# A nanobody against the helix and strand surface of a BolA protein

The site on this BolA family transcriptional regulator from Cyanophyceae posed a mixed chemical problem. Its helices placed methionines and a tyrosine beside a charged arginine, while the neighbouring strands offered both side chains and polar backbone. A binder had to cover greasy surface while compensating any polar groups it took away from water.

Target sequence: MDATATIKTILQEKIGATIVEIEDRSDLHKHHQGRMNAPVGSGHYDAIVVAASFAGKTMMQQHRMVYAALSDQMQTTIHALSLKTYTPEQWQQI

Starting nanobody: EVQLVESGGGLVQPGGSLRLSCAASGFTFDDDWMSWVRQAPGKGLEWVAVIDTSGSDTDYVDSVKGRFTISRDNAKKSLYLQMNSLRAEDTAVYYCAREIIDPNGGLILSFVRGQGTLVTVSS

Structure prediction before any mutation:
């Protein structure tokens, strides 16, 4: 999709991410069995980001790299971002 | 209801200091990392600082390192940002934000309702 594709491209270009799994979950909380509590509109995203550039960094530092890369999207399209970060080595062990 | 209420902004001269506060209610403050983010006029949101649940680990955007200090008081359910040596480029609306720890090892950056607190650095 346009928004998720844009986020993926930015992370590939700015962080060198080799894997970006991203999902717009704004509609996923509309389970027919549960209450819809997610805001409509600016989008909630689940993201898994794998990049060699994360090596030697704490999770706190890795997440800050992603937030910095997405500064414009945080203003416009991202209302909430659920983020998991891995090195390629960590990703292999999952 | 989750509420985060920012205060302490104002007009200050370059080189001056301000201390921002964020009062939290409606959630278990002690369980979350907390962040300050800012939005300069006509710019996107910029993450500024983050603090873990106990306050033992922090990180900052490079442009504020050595000038800003994030802290928290879990007993008062409050987050703070001490801003020293302020520059014109620090002018922004400042927001506090929760970073909720996902059981699967991720973090959820979630913006709170509210207007933020305006910091203007100008001679």
């Amino acid at each position: 999709m346009d928004a998720t594709a844009t986020i993926k491209t930015i992370l590939q270009e700015k962080i060198g991410a080799t894997i970006v799994e991203i999902e717009d979950r704004s509609d996923l909380h509309k389970h027919h069995q549960g209450r819809m509590n997610a805001p409509v509109g600016s989008g909630h995203y689940d993201a898994i980001v794998v990049a060699a550039s994360f090596a030697g960094k704490t999770m706190m530092q890795q997440h800050r790299m992603v937030y910095a890369a997405l500064s414009d999207q945080m203003q416009t399209t991202i209302h909430a971002l659920s983020l998991k970060t891995y090195t390629p080595e960590q990703w292999q062990q999952i | 209801e989750v509420q985060l209420v920012e205060s302490g902004g104002g007009l200050v001269q370059p080189g001056g200091s301000l201390r921002l506060s964020c009062a939290a209610s409606g959630f278990t403050f002690d369980d979350d990392w907390m962040s300050w983010v800012r939005q300069a006029p006509g710019k996107g949101l910029e993450w500024v600082a983050v603090i873990d649940t106990s306050g033992s680990d922090t990180d900052y955007v490079d442009s504020v390192k050595g000038r800003f200090t994030i802290s928290r008081d879990n007993a008062k359910k409050s987050l703070y940002l001490q801003m020293n040596s302020l520059r014109a480029e620090d002018t922004a609306v400042y927001y506090c934000a929760r970073e909720i720890i996902d059981p699967n090892g991720g973090l959820i950056l979630s913006f709170v309702r509210g207007q933020g607190t305006l910091v203007t650095v100008s001679s």

All structures and effects on binding described here were computed, and none has been tested experimentally. Numbering is sequential along each chain and follows no antibody scheme. Each step edited the best design so far, called the parent sequence, and was compared with it.

## The helical face and the loops around it

Step 1, Trp33→Phe + Glu99→Val + Leu109→Met, made the modelled interaction much weaker. In the parent sequence, Trp33 of CDR1 lay against target Met59 and Met60. In CDR3, Glu99 formed a salt bridge with target Arg64, and Leu109 touched target Tyr67 and Met74 while pairing its backbone with Leu81. The variant could not be placed reliably, so it was dropped without any single edit being implicated.

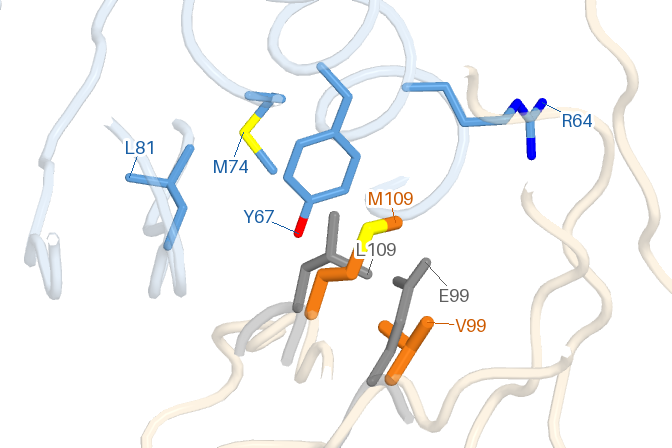
Binder edits Leu109→Met and Glu99→Val near target Arg64, Tyr67, Met74 and Leu81, with old side chains gray, new ones orange and target residues blue. These views use one predicted model apiece and draw its polar contacts as dashes; the text goes by what most predictions agree on, which may be fewer bonds.

Step 2, Asp57→Glu in CDR2, was predicted to improve binding. Aspartate had rested on target Met60. Glutamate kept that contact and also reached target Thr58, packing against it and forming a hydrogen bond. The extra methylene probably gave the carboxylate the reach it needed. Although framework Leu45 lost contact with target Met74, Glu57 entered the parent sequence.

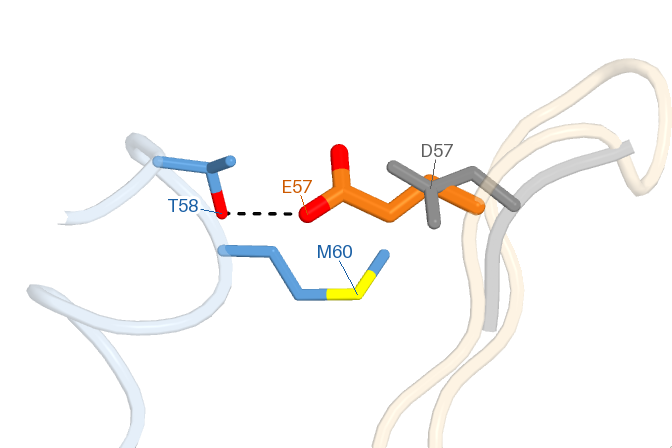
Binder edit Asp57→Glu beside target Thr58 and Met60.

In step 3, Glu99→Asp weakened the modelled interaction and was discarded. The charge that had paired with target Arg64 remained, yet no dependable binding geometry emerged. A negative charge alone was apparently not enough at this position.

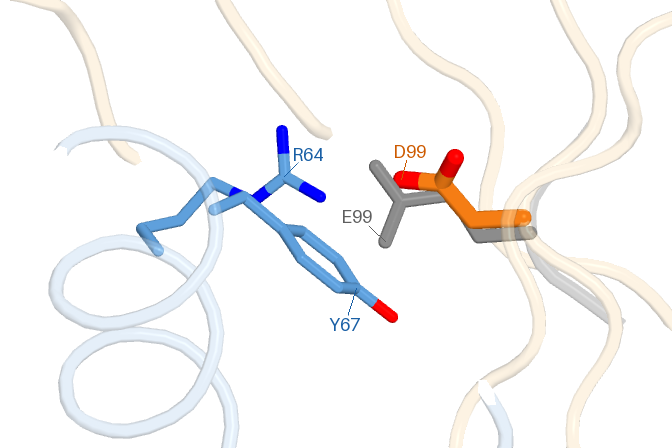
Binder edit Glu99→Asp near target Arg64 and Tyr67.

Step 4 combined Trp33→Phe + Glu99→Tyr + Gly106→Lys and was predicted to impair binding severely. Besides altering the partners of target Met59, Met60 and Arg64, it put a long cation where CDR3 Gly106 had grazed target Leu83 and Lys84. Repulsion from that lysine was conceivable, but the rejected variant gave no trustworthy structure in which to check.

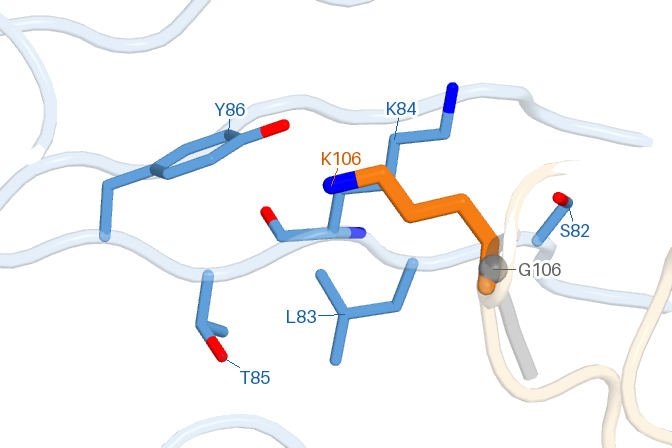
Binder edit Gly106→Lys, laid onto the earlier design's pose, beside target Ser82 through Tyr86.

With Trp33→Phe + Thr58→Asn + Asn104→Phe, step 5 gave a much weaker modelled interaction. Binder Thr58 had only brushed target Met60, whereas Asn104 in CDR3 had made a backbone hydrogen bond to target Lys84. The variant's placement was uncertain, and it was set aside. Phe33 recurred in these combinations, which made it a suspect, though always with accomplices.

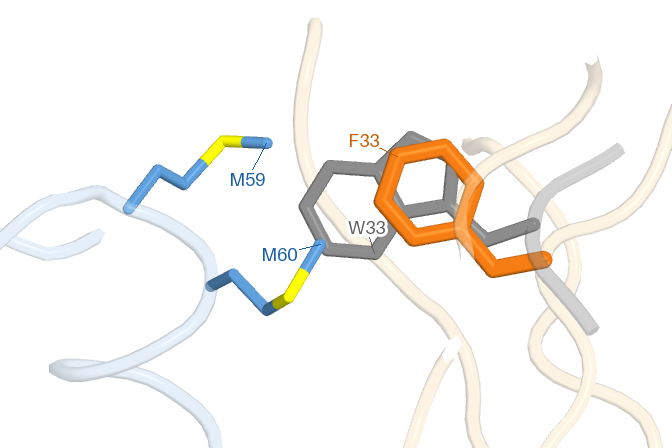
Binder edit Trp33→Phe near target Met59 and Met60.

Step 6 tested Trp33→Lys alone, and predicted binding was greatly impaired. The broad indole had covered target Met59 and Met60, while lysine yielded no convincing complex. A narrow, charged side chain was probably a poor substitute for an aromatic face against methionine. Trp33 stayed.

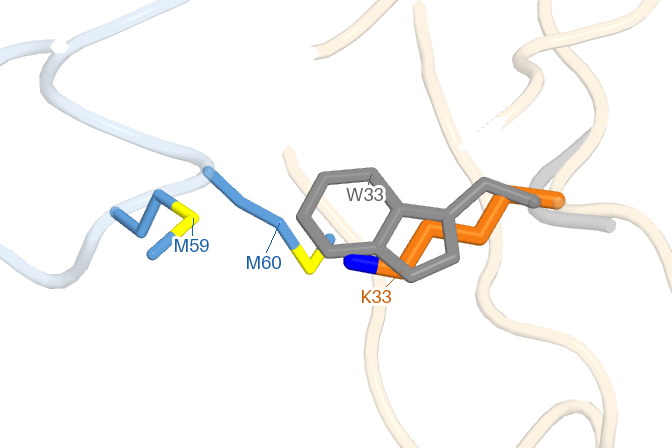
Binder edit Trp33→Lys beside target Met59 and Met60.

Binder Thr58→Asp, in step 7, left the modelled interaction essentially unchanged. Both side chains merely skimmed target Met60, suggesting that this CDR2 position was too peripheral for the added charge to matter. The parent sequence kept threonine.

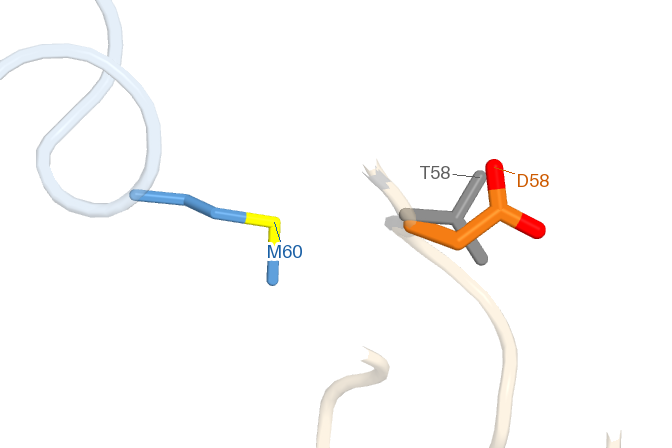
Binder edit Thr58→Asp near target Met60.

Step 8, Glu99→Thr, weakened the modelled interaction sharply. It removed the carboxylate that had paired with target Arg64, and the nanobody no longer had a well-defined placement. Small, polar threonine presumably offered too little in exchange, and the edit was not kept.

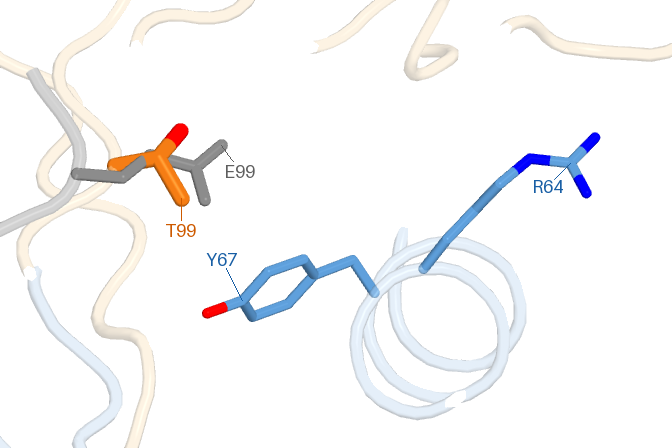
Binder edit Glu99→Thr beside target Arg64 and Tyr67.

## CDR3 along the target's strands

Step 9, Phe111→Leu, made no appreciable difference to predicted binding. Phenylalanine had touched target Met74 and His79, while leucine retained only His79. The ring's contact with the methionine therefore seemed dispensable, but with nothing gained, Phe111 remained.

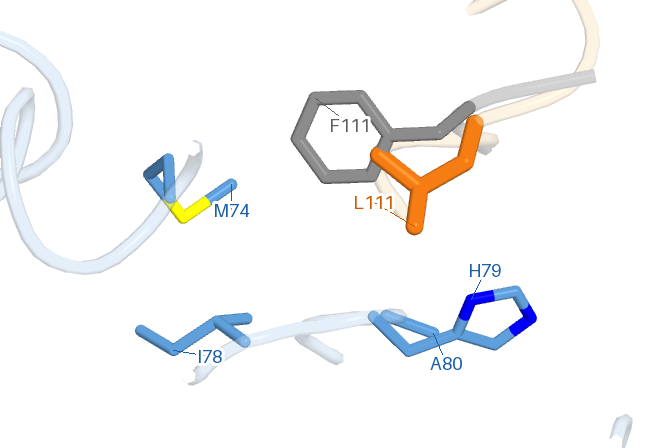
Binder edit Phe111→Leu near target Met74, Ile78, His79 and Ala80.

Step 10 introduced Gly106→Trp + Leu107→Phe + Leu109→Ile, and the modelled interaction got stronger. Where glycine had made little contact, Trp106 spread across target Asp46, Ala47, Ile48, Ser82, Leu83 and Lys84 in the strands and reached His31 and His32. Phe107 added target Met59 to the existing His63 contact, while Ile109 kept target Tyr67 but lost Met74. Their backbone hydrogen bonds to target Leu83 and Leu81, respectively, survived.

Elsewhere, binder Phe111 gained a backbone pairing with target His79, and binder Trp33 lost target Met59. The new indole surface was a plausible source of the gain, though this step could not separate the edits. All three were carried forward.

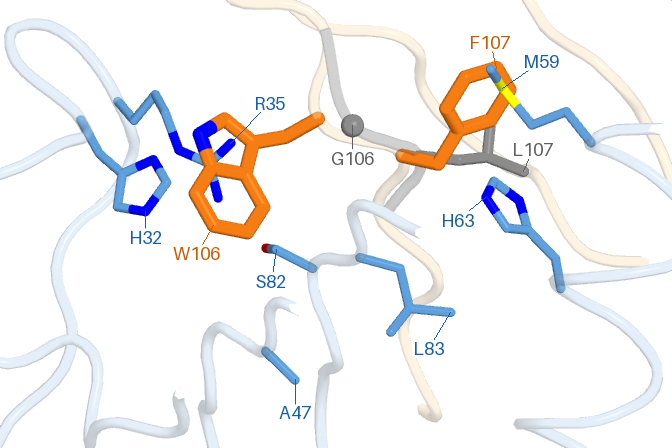
Binder edits Gly106→Trp and Leu107→Phe among target His32, Ala47, Met59, His63, Ser82 and Leu83.

Trp106→Tyr, in step 11, was predicted to impair binding. Tyrosine preserved much of the strand contact but lost target His31, His32 and Ala47. The nanobody also shifted: its Leu45 gained a backbone hydrogen bond to target Gln75 and its Asp59 met target Arg64, while its Phe111 lost the pairing with target His79. The smaller ring apparently fitted this surface less well, and tryptophan was retained.

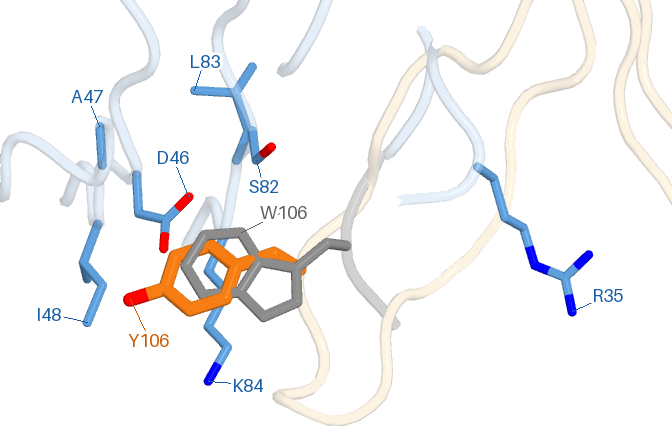
Binder edit Trp106→Tyr against target Asp46, Ala47, Ile48 and Ser82 through Lys84.

In step 12, Trp106→His made the modelled interaction far weaker. Of the indole's broad footprint, only target Ser82 and Lys84 remained. Hydrogen bonds from binder Asn104 to target Lys84 and from binder Ile109 to target Leu81 disappeared, as did binder Phe111's contact with target Met74. These wider losses suggested that a large ring helped seat the whole loop. The edit was rejected.

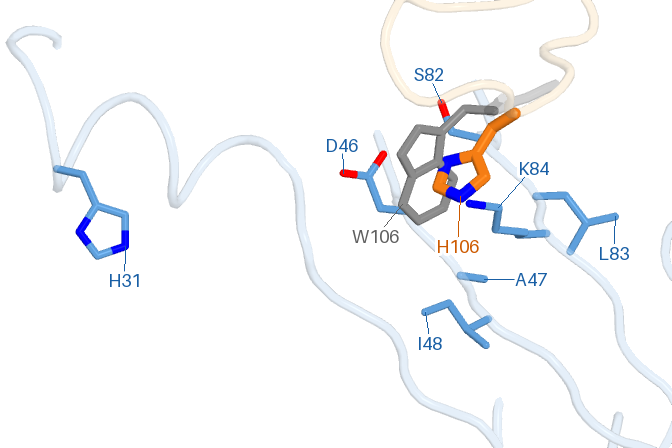
Binder edit Trp106→His near target His31, Asp46, Ile48, Ser82 and Lys84.

Step 13, Gly105→Glu, impaired predicted binding and was dropped. Both residues made only glancing contact with target Leu83 and Lys84, so the contacts did not explain the result. Glycine may have allowed a backbone shape less accessible to glutamate.

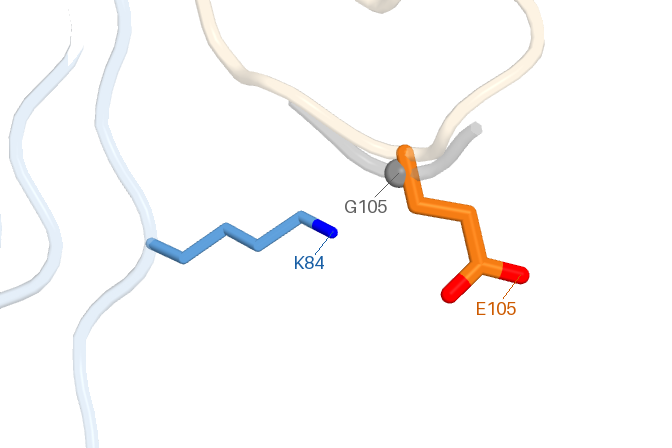
Binder edit Gly105→Glu beside target Lys84.

## Across the helices and strands

Step 14, Trp33→Ile + Glu57→Met + Trp106→Leu, produced a much weaker modelled interaction. It removed the indoles facing target Met60 and the strands, together with the carboxylate that had reached target Thr58. No reliable complex resulted, and the parent sequence stood. Hydrophobicity alone seemed unable to replace those shapes and bonds, although the individual costs were unknown.

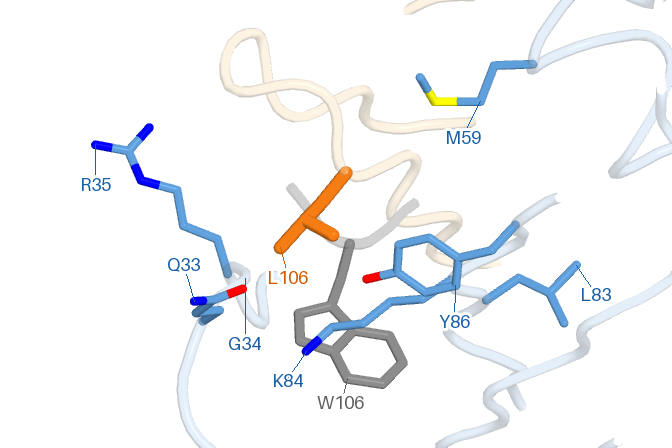
Binder edit Trp106→Leu near target Arg35, Met59, Leu83, Lys84 and Tyr86.

Step 15, Glu99→Ile, produced a much stronger modelled interaction. Position 99 exchanged its salt bridge with target Arg64 for packing against target Tyr67. The arginine found other partners, forming a salt bridge with binder Asp59 and a hydrogen bond with the backbone of framework Tyr60. Asp59 also touched target Gln61, while binder Phe111 lost its Met74 contact and His79 backbone pairing on the target.

Isoleucine probably supplied nonpolar bulk that aspartate and threonine lacked, while the arginine stayed satisfied. Those residues, like valine and tyrosine in their combinations, had been tried before CDR3 was remodelled, so the surroundings may also have mattered. Ile99 joined the parent sequence.

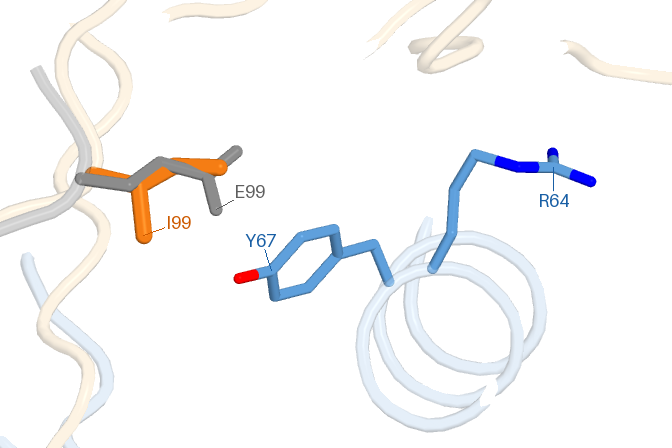
Binder edit Glu99→Ile beside target Arg64 and Tyr67.

In step 16, Trp33→Tyr + Asp52→Asn + Ile100→Glu was predicted to impair binding. Tyr33 still lay against target Met60, position 52 in CDR2 still only brushed it, and position 100 in CDR3 had no persistent target contact either way. Binder Phe111 regained its pairing with target His79, but Ile109 lost the contact it had by then recovered with target Met74, and binder Ser110 lost a hydrogen bond to the His79 backbone. The cost may thus have been indirect, and none of these edits was kept.

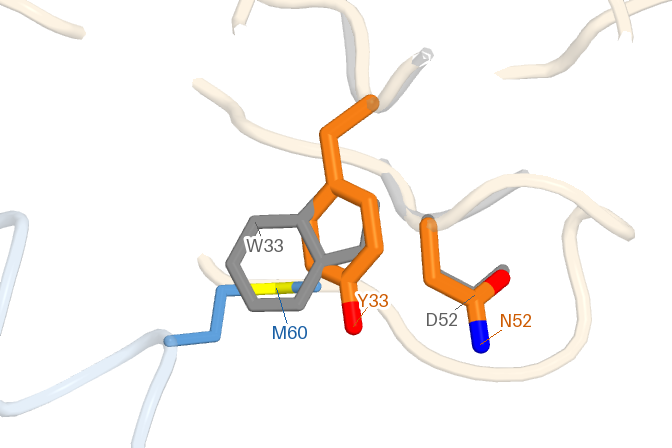
Binder edits Trp33→Tyr and Asp52→Asn near target Met60.

Step 17 tried Trp106→His with Ile99 in place, and the modelled interaction became far weaker. Histidine kept target Ser82, Leu83 and Lys84 but no longer reached Asp46 or Ile48. Binder Asn104 lost its hydrogen bond to target Lys84, and binder Ser110 lost its hold on target His79 and Ala80. The smaller, more polar ring again appeared to loosen the surrounding loop, so Trp106 stayed.

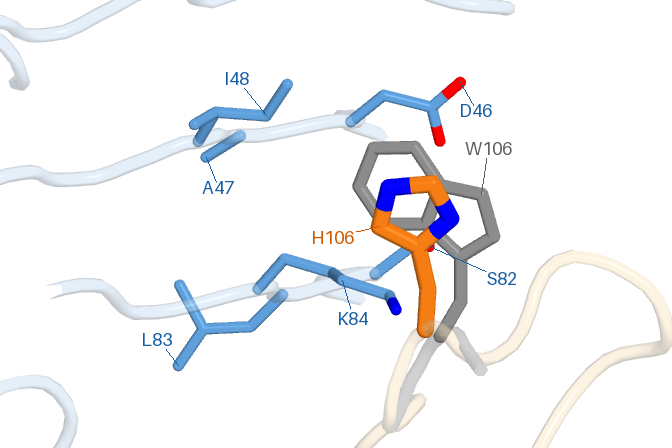
Binder edit Trp106→His against target Asp46, Ala47, Ile48 and Ser82 through Lys84.

## The assembled interface

The best design carried Asp57→Glu + Glu99→Ile + Gly106→Trp + Leu107→Phe + Leu109→Ile. Its interface was modelled with confidence, and it was predicted to bind much more strongly than the starting nanobody.

Final sequence: EVQLVESGGGLVQPGGSLRLSCAASGFTFDDDWMSWVRQAPGKGLEWVAVIDTSGSETDYVDSVKGRFTISRDNAKKSLYLQMNSLRAEDTAVYYCARIIIDPNGWFIISFVRGQGTLVTVSS

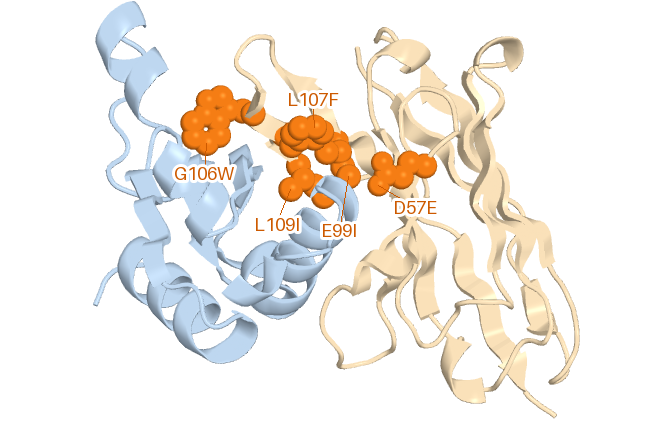
The whole final complex, with the target pale blue, the binder pale orange and side chains that differ from the start as orange spheres.

On the target's strands, the predictions favored a large aromatic at binder position 106, with tryptophan ahead of tyrosine and well ahead of histidine. Hydrophobic Phe107 and Ile109, never tested singly, packed against the helices while their backbones paired with target Leu83 and Leu81.

On the helices, the predictions favored Trp33 against target Met60, the longer acid Glu57 reaching target Thr58, and nonpolar Ile99 against target Tyr67, with binder Asp59 pairing with target Arg64. Binder positions 58 and 111 tolerated the single edits tried. The changes to avoid were lysine at 33, short polar side chains at 99, glutamate in place of Gly105 and smaller rings at 106.